# Fitting a minibinder to a PTS EIIB domain

How does a small protein grip a surface that is both charged and greasy? This site on a PTS EIIB type-4 domain-containing protein from Collinsella places arginines beside alanine, proline, valine and tryptophan. A binder has to cover the nonpolar groups while compensating any charges it shields from water.

Target sequence: MAQPKILLTRIDDRFIYGQDVELWNEAVGSNLVLIVNDEIAADSRQWAPMRVAAPEGVWTRFFSVQKAIDIIHTATPRQLILIMVASPSDALALVKGGVPIAKISIGHMQAGEGKRSATPAVAVDDTDIAAFKELQKLGIELEIRYLPSFAPDSIGNLFN

The starting minibinder, 93 residues long: MISDKERMKEVVDRFFKEQGYSNPDKKTKKKLAKKIKKDVDKEIEKYEKNPALSKKKPKAKSAWQKALIESGDPKEYLPDLYTLRAYIEKLIK

Computed backbone of the complex, before any changes:
Amino acid sequence: MAQPKILLTRIDDRFIYGQDVELWNEAVGSNLVLIVNDEIAADSRQWAPMRVAAPEGVWTRFFSVQKAIDIIHTATPRQLILIMVASPSDALALVKGGVPIAKISIGHMQAGEGKRSATPAVAVDDTDIAAFKELQKLGIELEIRYLPSFAPDSIGNLFN
Amino acid sequence: MISDKERMKEVVDRFFKEQGYSNPDKKTKKKLAKKIKKDVDKEIEKYEKNPALSKKKPKAKSAWQKALIESGDPKEYLPDLYTLRAYIEKLIK
């Protein structure tokens, strides 16, 4: 049984609009950005600007969490996948659904009411922290890393 | 297989060729882009006003429609129209 080639799973609520997507595709060798988000998947008007903004030679696809769980194992060996989610809760749902994720890179989580800044780019609330703890319990490696060229930030920043 | 952005370029290039242009300059591209945008906007409006149309295979009435339909998934025709419009809008800017 061929497993899907998931080269990176990244939490970045900017999705394609973060300036770092091209650098990450190059660093890991991905050719498909799979955006997993229920709201975006349901509104194809939101797909259009992301498809046009994507780097040359990179496909984008837009799935709900459940659709990603249902069909990820049908991915072909030529599909070299970068999964993007906006939240650790959505990453957790994918892992619990059997999507073969071993490591999650945390890139950007928007600051807002009720959130604490763990790093300049990553803000978390209690729901986020609980999801991260569950991910660790399931054996998933967590890494805070803004760009491929940066050293990772301390993962402890999420929990303090 | 080619990216969605490259697909949209090929669709627009096919429209240019039908208008008699193989490699139009920037000014001509903008003029032609405005022309095809009118057709694309009408097609989008048609599908938005009658969502039941998305349940059926789209029928091509023009070469650009045929190019878009043949290069994509018939179930994603309206999403592809949105992407084509977004691509065309960049050419007009």
């Amino acid at each position: 049984m061929a497993q899907p080639k998931i080269l990176l799973t990244r939490i970045d609520d900017r999705f394609i609009y973060g300036q770092d997507v091209e650098l990450w595709n190059e660093a890991v060798g991905s050719n498909l950005v799979l955006i997993v988000n229920d709201e975006i998947a349901a509104d194809s008007r939101q797909w259009a600007p992301m498809r046009v903004a994507a780097p040359e030679g990179v496909w984008t696809r837009f799935f709900s969490v459940q659709k990603a769980i249902d069909i990820i194992h049908t991915a072909t060996p030529r599909q070299l996948i970068l999964i993007m989610v906006a939240s650790p809760s959505d990453a957790l749902a994918l892992v619990k659904g059997g999507v073969p994720i071993a490591k999650i890179s945390i890139g950007h989580m928007q600051a807002g009411e009720g959130k604490r800044s763990a790093t300049p780019a990553v803000a978390v609330d209690d729901t986020d922290i609980a999801a991260f703890k569950e991910l660790q319990k399931l054996g998933i490696e967590l890494e805070i890393r803004y760009l491929p060229s940066f050293a990772p930030d301390s993962i402890g920043n999420l929990f303090n | 297989m080619i990216s969605d952005k490259e697909r949209m370029k090929e669709v627009v290039d096919r429209f240019f060729k039908e208008q008699g242009y193989s490699n139009p300059d920037k000014k001509t591209k903008k003029k032609l882009a405005k022309k095809i945008k009118k057709d694309v906007d009408k097609e989008i409006e048609k599908y938005e006003k009658n969502p039941a149309l998305s349940k059926k295979k789209p029928k091509a009435k023009s070469a650009w429609q045929k190019a878009l339909i043949e290069s994509g998934d018939p179930k994603e025709y309206l999403p592809d129209l949105y992407t084509l419009r977004a691509y065309i809008e960049k050419l007009i800017k």

All structures and binding outcomes here are computed predictions, not measurements.

In the starting model, binder helix 5 lies against a helical stretch of the target, from S44 to V52. Binder D4, E76 and D80 form salt bridges with target R51, binder E48 pairs with target R45, and the binder's N-terminus meets target W59. Each trial alters the working design, meaning the best one so far.

## Helix 5 and the surroundings of target R51

Problem 1: Binder D80 pairs with target R51, and binder A86, also in helix 5, rests on target A48. How does D80K+A86V alter the way the binder recognises the target?

Solution: Predicted recognition worsens, so the starting design stays. Binder V86 reaches target A48, P49 and V52, but binder K80 has no stable partner. Binder T83 also loses its hydrogen bond to target R51, and binder D4 its salt bridge to target R61. Placing a positive charge near arginine is the likelier culprit, though this trial cannot separate the substitutions.

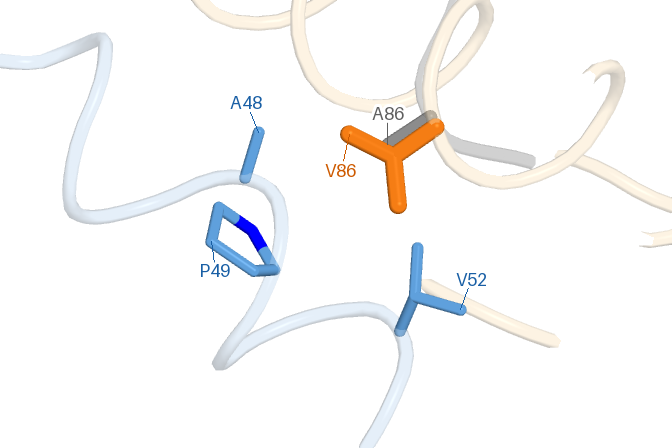
Binder A86V beside target A48, P49 and V52, with the old side chain gray, the new one orange and target residues blue. Each close-up shows one of several predicted models, with close polar atoms joined by dashes; the discussion ignores those that don't recur across predictions.

Problem 2: Binder E10, in helix 1, has no lasting target contact, while P79, in helix 5, touches target S44 and W47. Does E10A+P79A compromise binding?

Solution: It doesn't; it strengthens predicted binding, and both substitutions join the working design. Binder A10 still has no partner, and A79 keeps only target W47. The contacts don't explain the gain, and either substitution could be responsible.

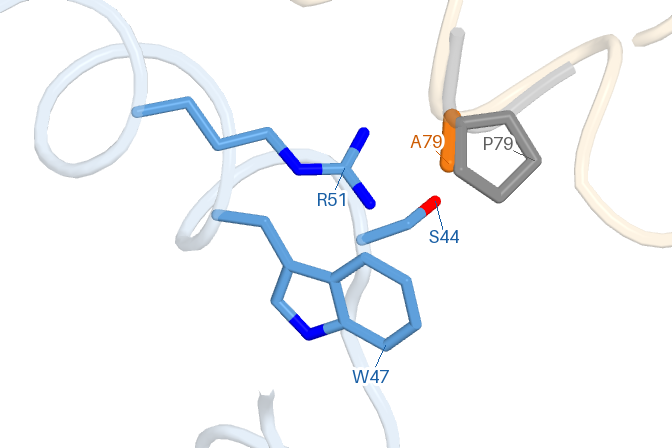
Binder P79A with target S44, W47 and R51.

Problem 3: Binder E76 reaches from a loop to pair with target R51, and binder A86 sits against target A48. Is this binder improved by E76K+A86G?

Solution: It appears not; predicted binding worsens sharply, and the pair is dropped. No reliable bound arrangement emerges. Lysine may repel the arginine, while glycine removes a packing methyl group and tends to loosen helices.

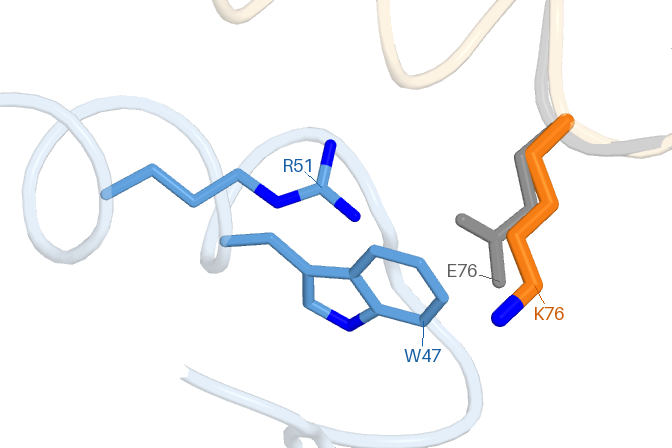
Binder E76K, overlaid on the earlier design's pose, with target W47 and R51.

Problem 4: Binder A79 touches target W47, close to the salt bridge between binder E76 and target R51. How does E76D+A79I alter recognition?

Solution: Modelled recognition becomes much worse, and neither substitution is kept. The binder's placement is now uncertain. Aspartate preserves the charge but may be too short to reach, and branched isoleucine may crowd the tryptophan.

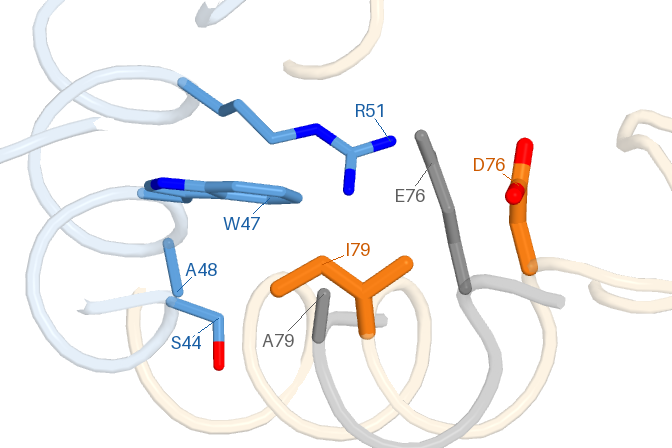
Binder E76D+A79I with target S44, W47, A48 and R51.

Problem 5: Binder K5, in helix 1, grazes target R51, V52 and A54, while binder E76 pairs with that same arginine. Does K5M+E76Q compromise binding?

Solution: Yes, predicted binding is badly compromised, and the working design stands. The model finds no convincing way to dock this variant. Glutamine has glutamate's length without its charge. Every E76 replacement has fared poorly, suggesting that both reach and charge matter, although each comes with a second substitution.

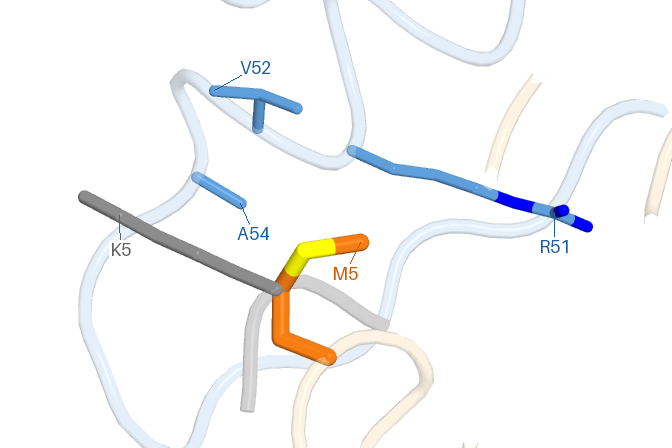
Binder K5M with target R51, V52 and A54.

## The binder's N-terminus and periphery

Problem 6: Binder K57 lies in a loop with no persistent target contact. Is the binder improved by K57E?

Solution: It appears not; predicted binding hardly changes, and lysine stays. The glutamate finds no partner either, so this position is probably too remote for its charge to matter.

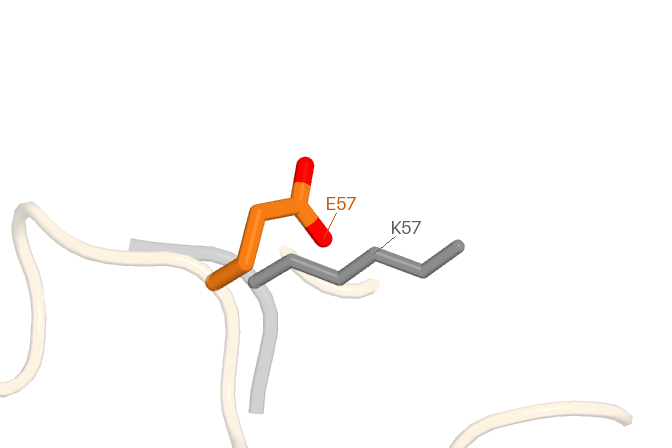
Binder K57E, with no target residue close enough to draw.

Problem 7: Binder E6, in helix 1, sits near another negative charge, target E56. How does E6R alter recognition?

Solution: Predicted recognition is essentially unchanged, and the substitution is set aside. Binder R6 does form a salt bridge with target E56. Perhaps water screens these charges, so that the original repulsion costs little and the new pairing earns little.

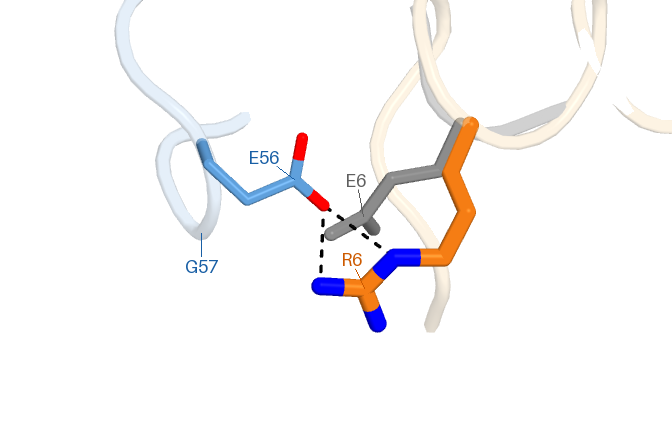
Binder E6R with target E56 and G57.

Problem 8: Binder I2, in the N-terminal loop, makes a backbone hydrogen bond to target W59, on a strand. Does I2V compromise binding?

Solution: No, modelled binding is intact, though no better, so isoleucine remains. The bond survives, and binder K5 gains a hydrogen bond to the backbone of target A54. A main-chain interaction plausibly tolerates a slightly smaller side chain.

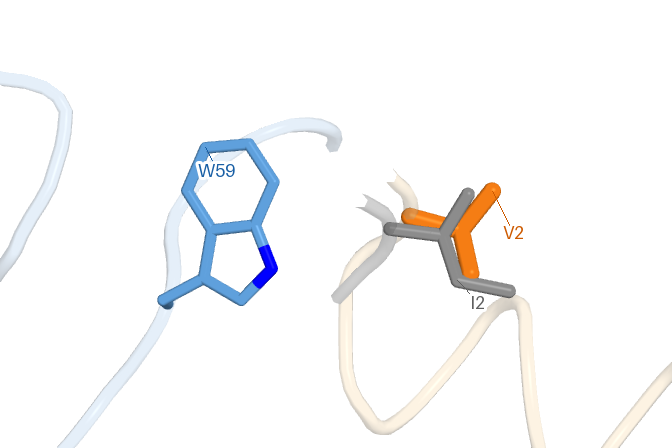
Binder I2V with target W59.

Problem 9: Binder E6 neighbours target E56, and binder K90, in helix 5, leans on target V52. Is the binder improved by E6I+K90R?

Solution: It appears not; computed binding worsens, and both are discarded. Binder I6 lies against target E56, while binder R90 hydrogen-bonds to the backbone of target V52. A greasy side chain is a poor companion for a carboxylate, and the new bond may not repay the lost lysine packing. Either could account for the decline.

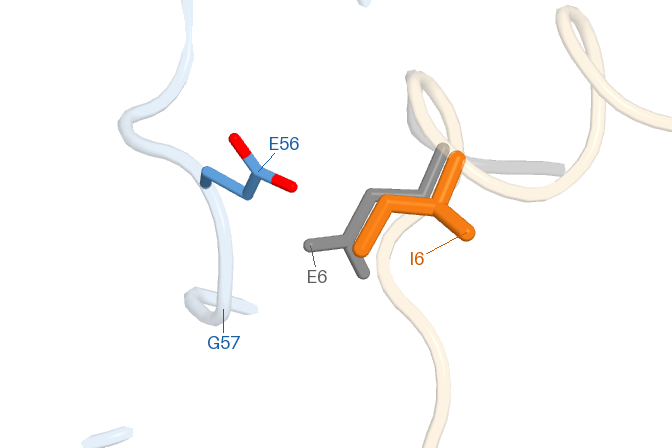
Binder E6I with target E56 and G57.

## Along the target helix, from S44 to V52

Problem 10: Binder D80 pairs with target R51, and binder K90 lies against target V52. How does D80Q+K90V alter recognition?

Solution: Predicted recognition worsens greatly, so neither is adopted. Binder Q80 and V90 only skim those partners, and binder T83 loses its hydrogen bond to target R51. That bond also vanishes in the D80K variant, hinting that the aspartate holds the arginine in position. Valine may additionally lack lysine's reach.

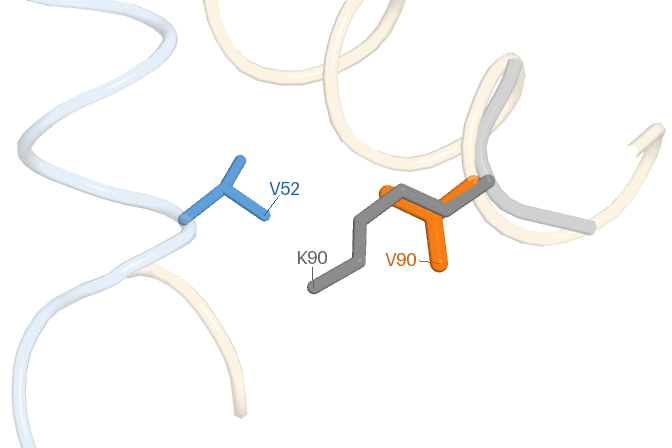
Binder K90V with target V52.

Problem 11: Binder Y82, in helix 5, lies across target S44 and R45. Does Y82D compromise binding?

Solution: Yes, severely in the prediction, and tyrosine stays. The variant has no dependable docking position. An acid near arginine sounds attractive, but this lone substitution suggests that the broad aromatic surface supplies packing that a small charged group cannot replace.

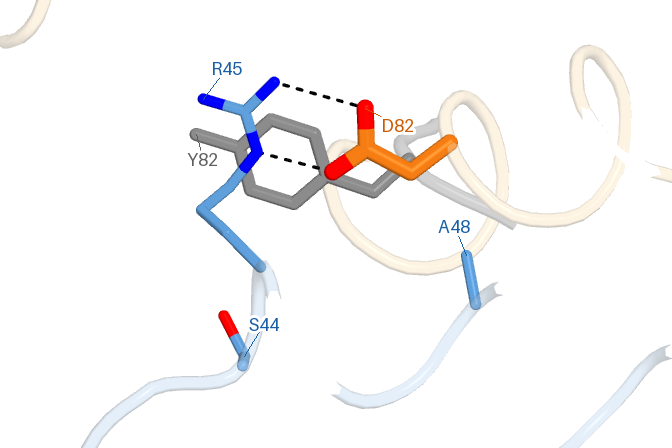
Binder Y82D with target S44, R45 and A48.

Problem 12: Binder Y87, further along helix 5, just brushes target V52. Is the binder improved by Y87F?

Solution: It appears not; predicted binding is about the same, and the substitution is left out. The light contact persists, and binder K5 picks up a hydrogen bond to the backbone of target A54. The tyrosine hydroxyl seems to contribute little.

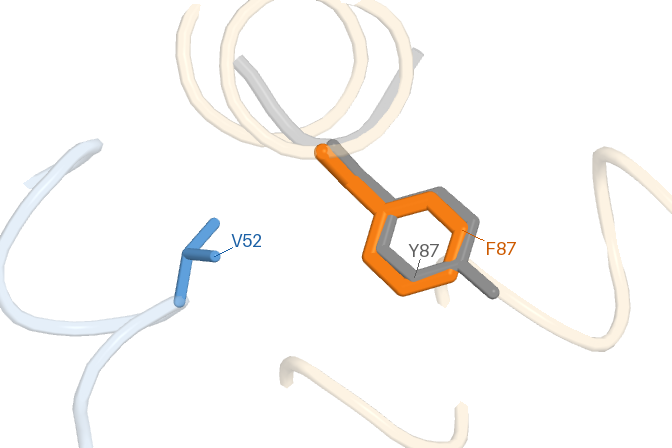
Binder Y87F with target V52.

Problem 13: Binder K5 lightly touches target R51, V52 and A54, and binder A86 meets target A48. How does K5F+A86D alter recognition?

Solution: Computed recognition falls steeply, and the pair is rejected. The model cannot place the binder with confidence. Aspartate would face a nonpolar patch where shedding water is costly, though the bulky phenylalanine could also interfere.

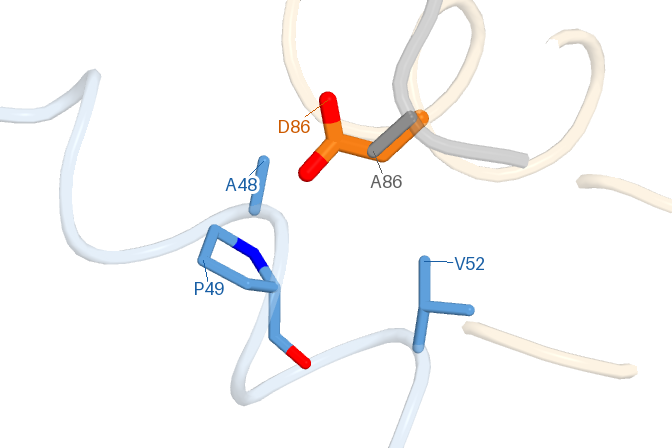
Binder A86D with target A48, P49 and V52.

Problem 14: Binder D4, in helix 1, nestles against target R51 and forms a salt bridge with it, while binder Y87 grazes target V52. Does D4N+Y87R compromise binding?

Solution: Yes, predicted binding suffers heavily, and neither carries forward. No trustworthy complex emerges. Removing an acid and adding an arginine both make the binder more positive, which probably suits the area around target R51 poorly. Their separate effects are unknown.

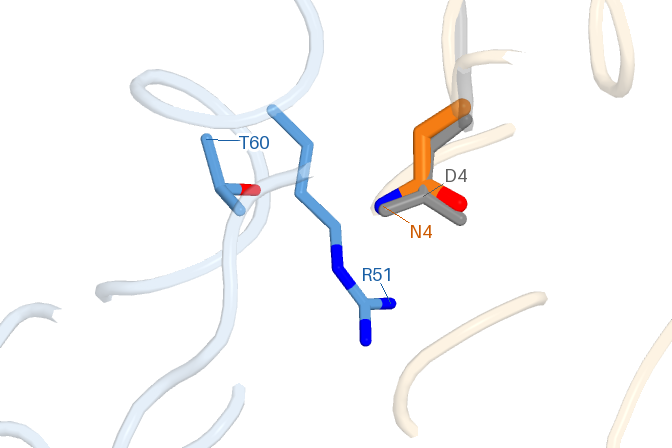
Binder D4N, overlaid on the earlier design's pose, with target R51 and T60.

Problem 15: Binder A86 contacts only target A48. Is the binder improved by A86V alone?

Solution: It appears so; predicted binding improves, and A86V enters the working design. Valine spans target A48, P49 and V52, and its extra methyl groups likely cover nonpolar surface that alanine leaves open. This also points to D80K as the liability in the first trial, although that trial lacks E10A+P79A.

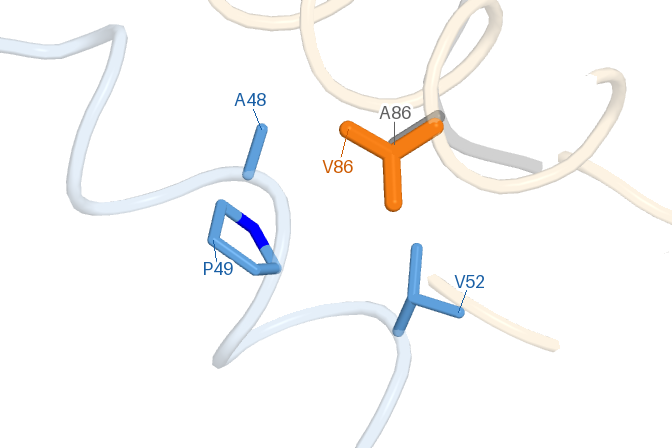
Binder A86V with target A48, P49 and V52.

Problem 16: Binder I2 has its backbone bond to target W59. Binder Y82 rests on target S44 and R45, and now hydrogen-bonds to that arginine too. How does I2V+Y82D alter recognition?

Solution: Predicted recognition is far worse, and the working design is retained. Binder V2 scarcely meets target W59, and binder D82 only grazes target R45 and A48. Other contacts appear without rescuing it: binder D4 pairs with target R61, and binder K5 hydrogen-bonds to the backbones of target V52 and A54. Since I2V alone is neutral and Y82D alone is very damaging, the lost ring is the probable cause.

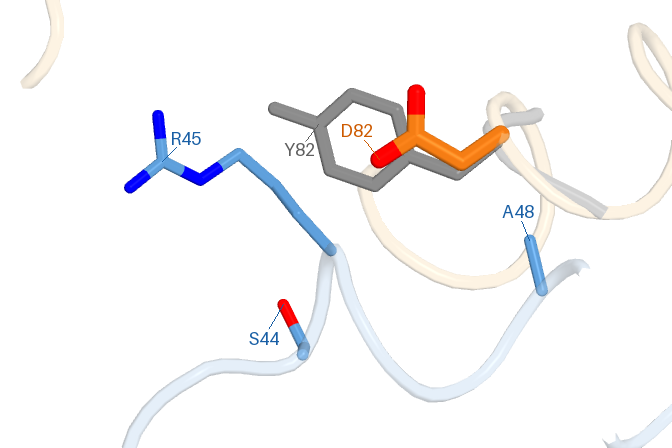
Binder Y82D with target S44, R45 and A48.

## The whole interface

The best design carries E10A+P79A+A86V. Its predicted binding is far better than the starting design's, and its interface is modelled with confidence.

Final sequence: MISDKERMKAVVDRFFKEQGYSNPDKKTKKKLAKKIKKDVDKEIEKYEKNPALSKKKPKAKSAWQKALIESGDPKEYLADLYTLRVYIEKLIK

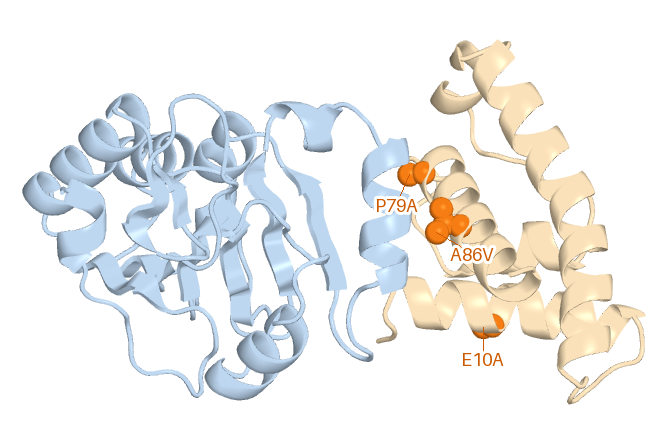
The final complex, with the target pale blue, the binder pale orange and the side chains of E10A+P79A+A86V as orange spheres.

What does this target want from a binder? The predictions favor acids around target R51, supplied by binder D4, E76 and D80 and supported by a hydrogen bond from binder T83. The evidence for those acids comes from paired substitutions, so their individual importance is uncertain.

The clearest preferences concern packing: tyrosine at binder position 82 against target S44 and R45, and a compact hydrophobic valine at 86 against target A48, P49 and V52. The best model also has small binder A79 beside target W47, long binder K5 and K90 against target V52, binder E48 paired with target R45, and the N-terminal backbone bonded to target W59.

The predictions argue against neutralising or reversing the acids near target R51, trading the position 82 ring for aspartate and, more tentatively, putting charge against the nonpolar patch. An added salt bridge to target E56 brings no clear predicted gain, whereas fuller coverage of that patch does.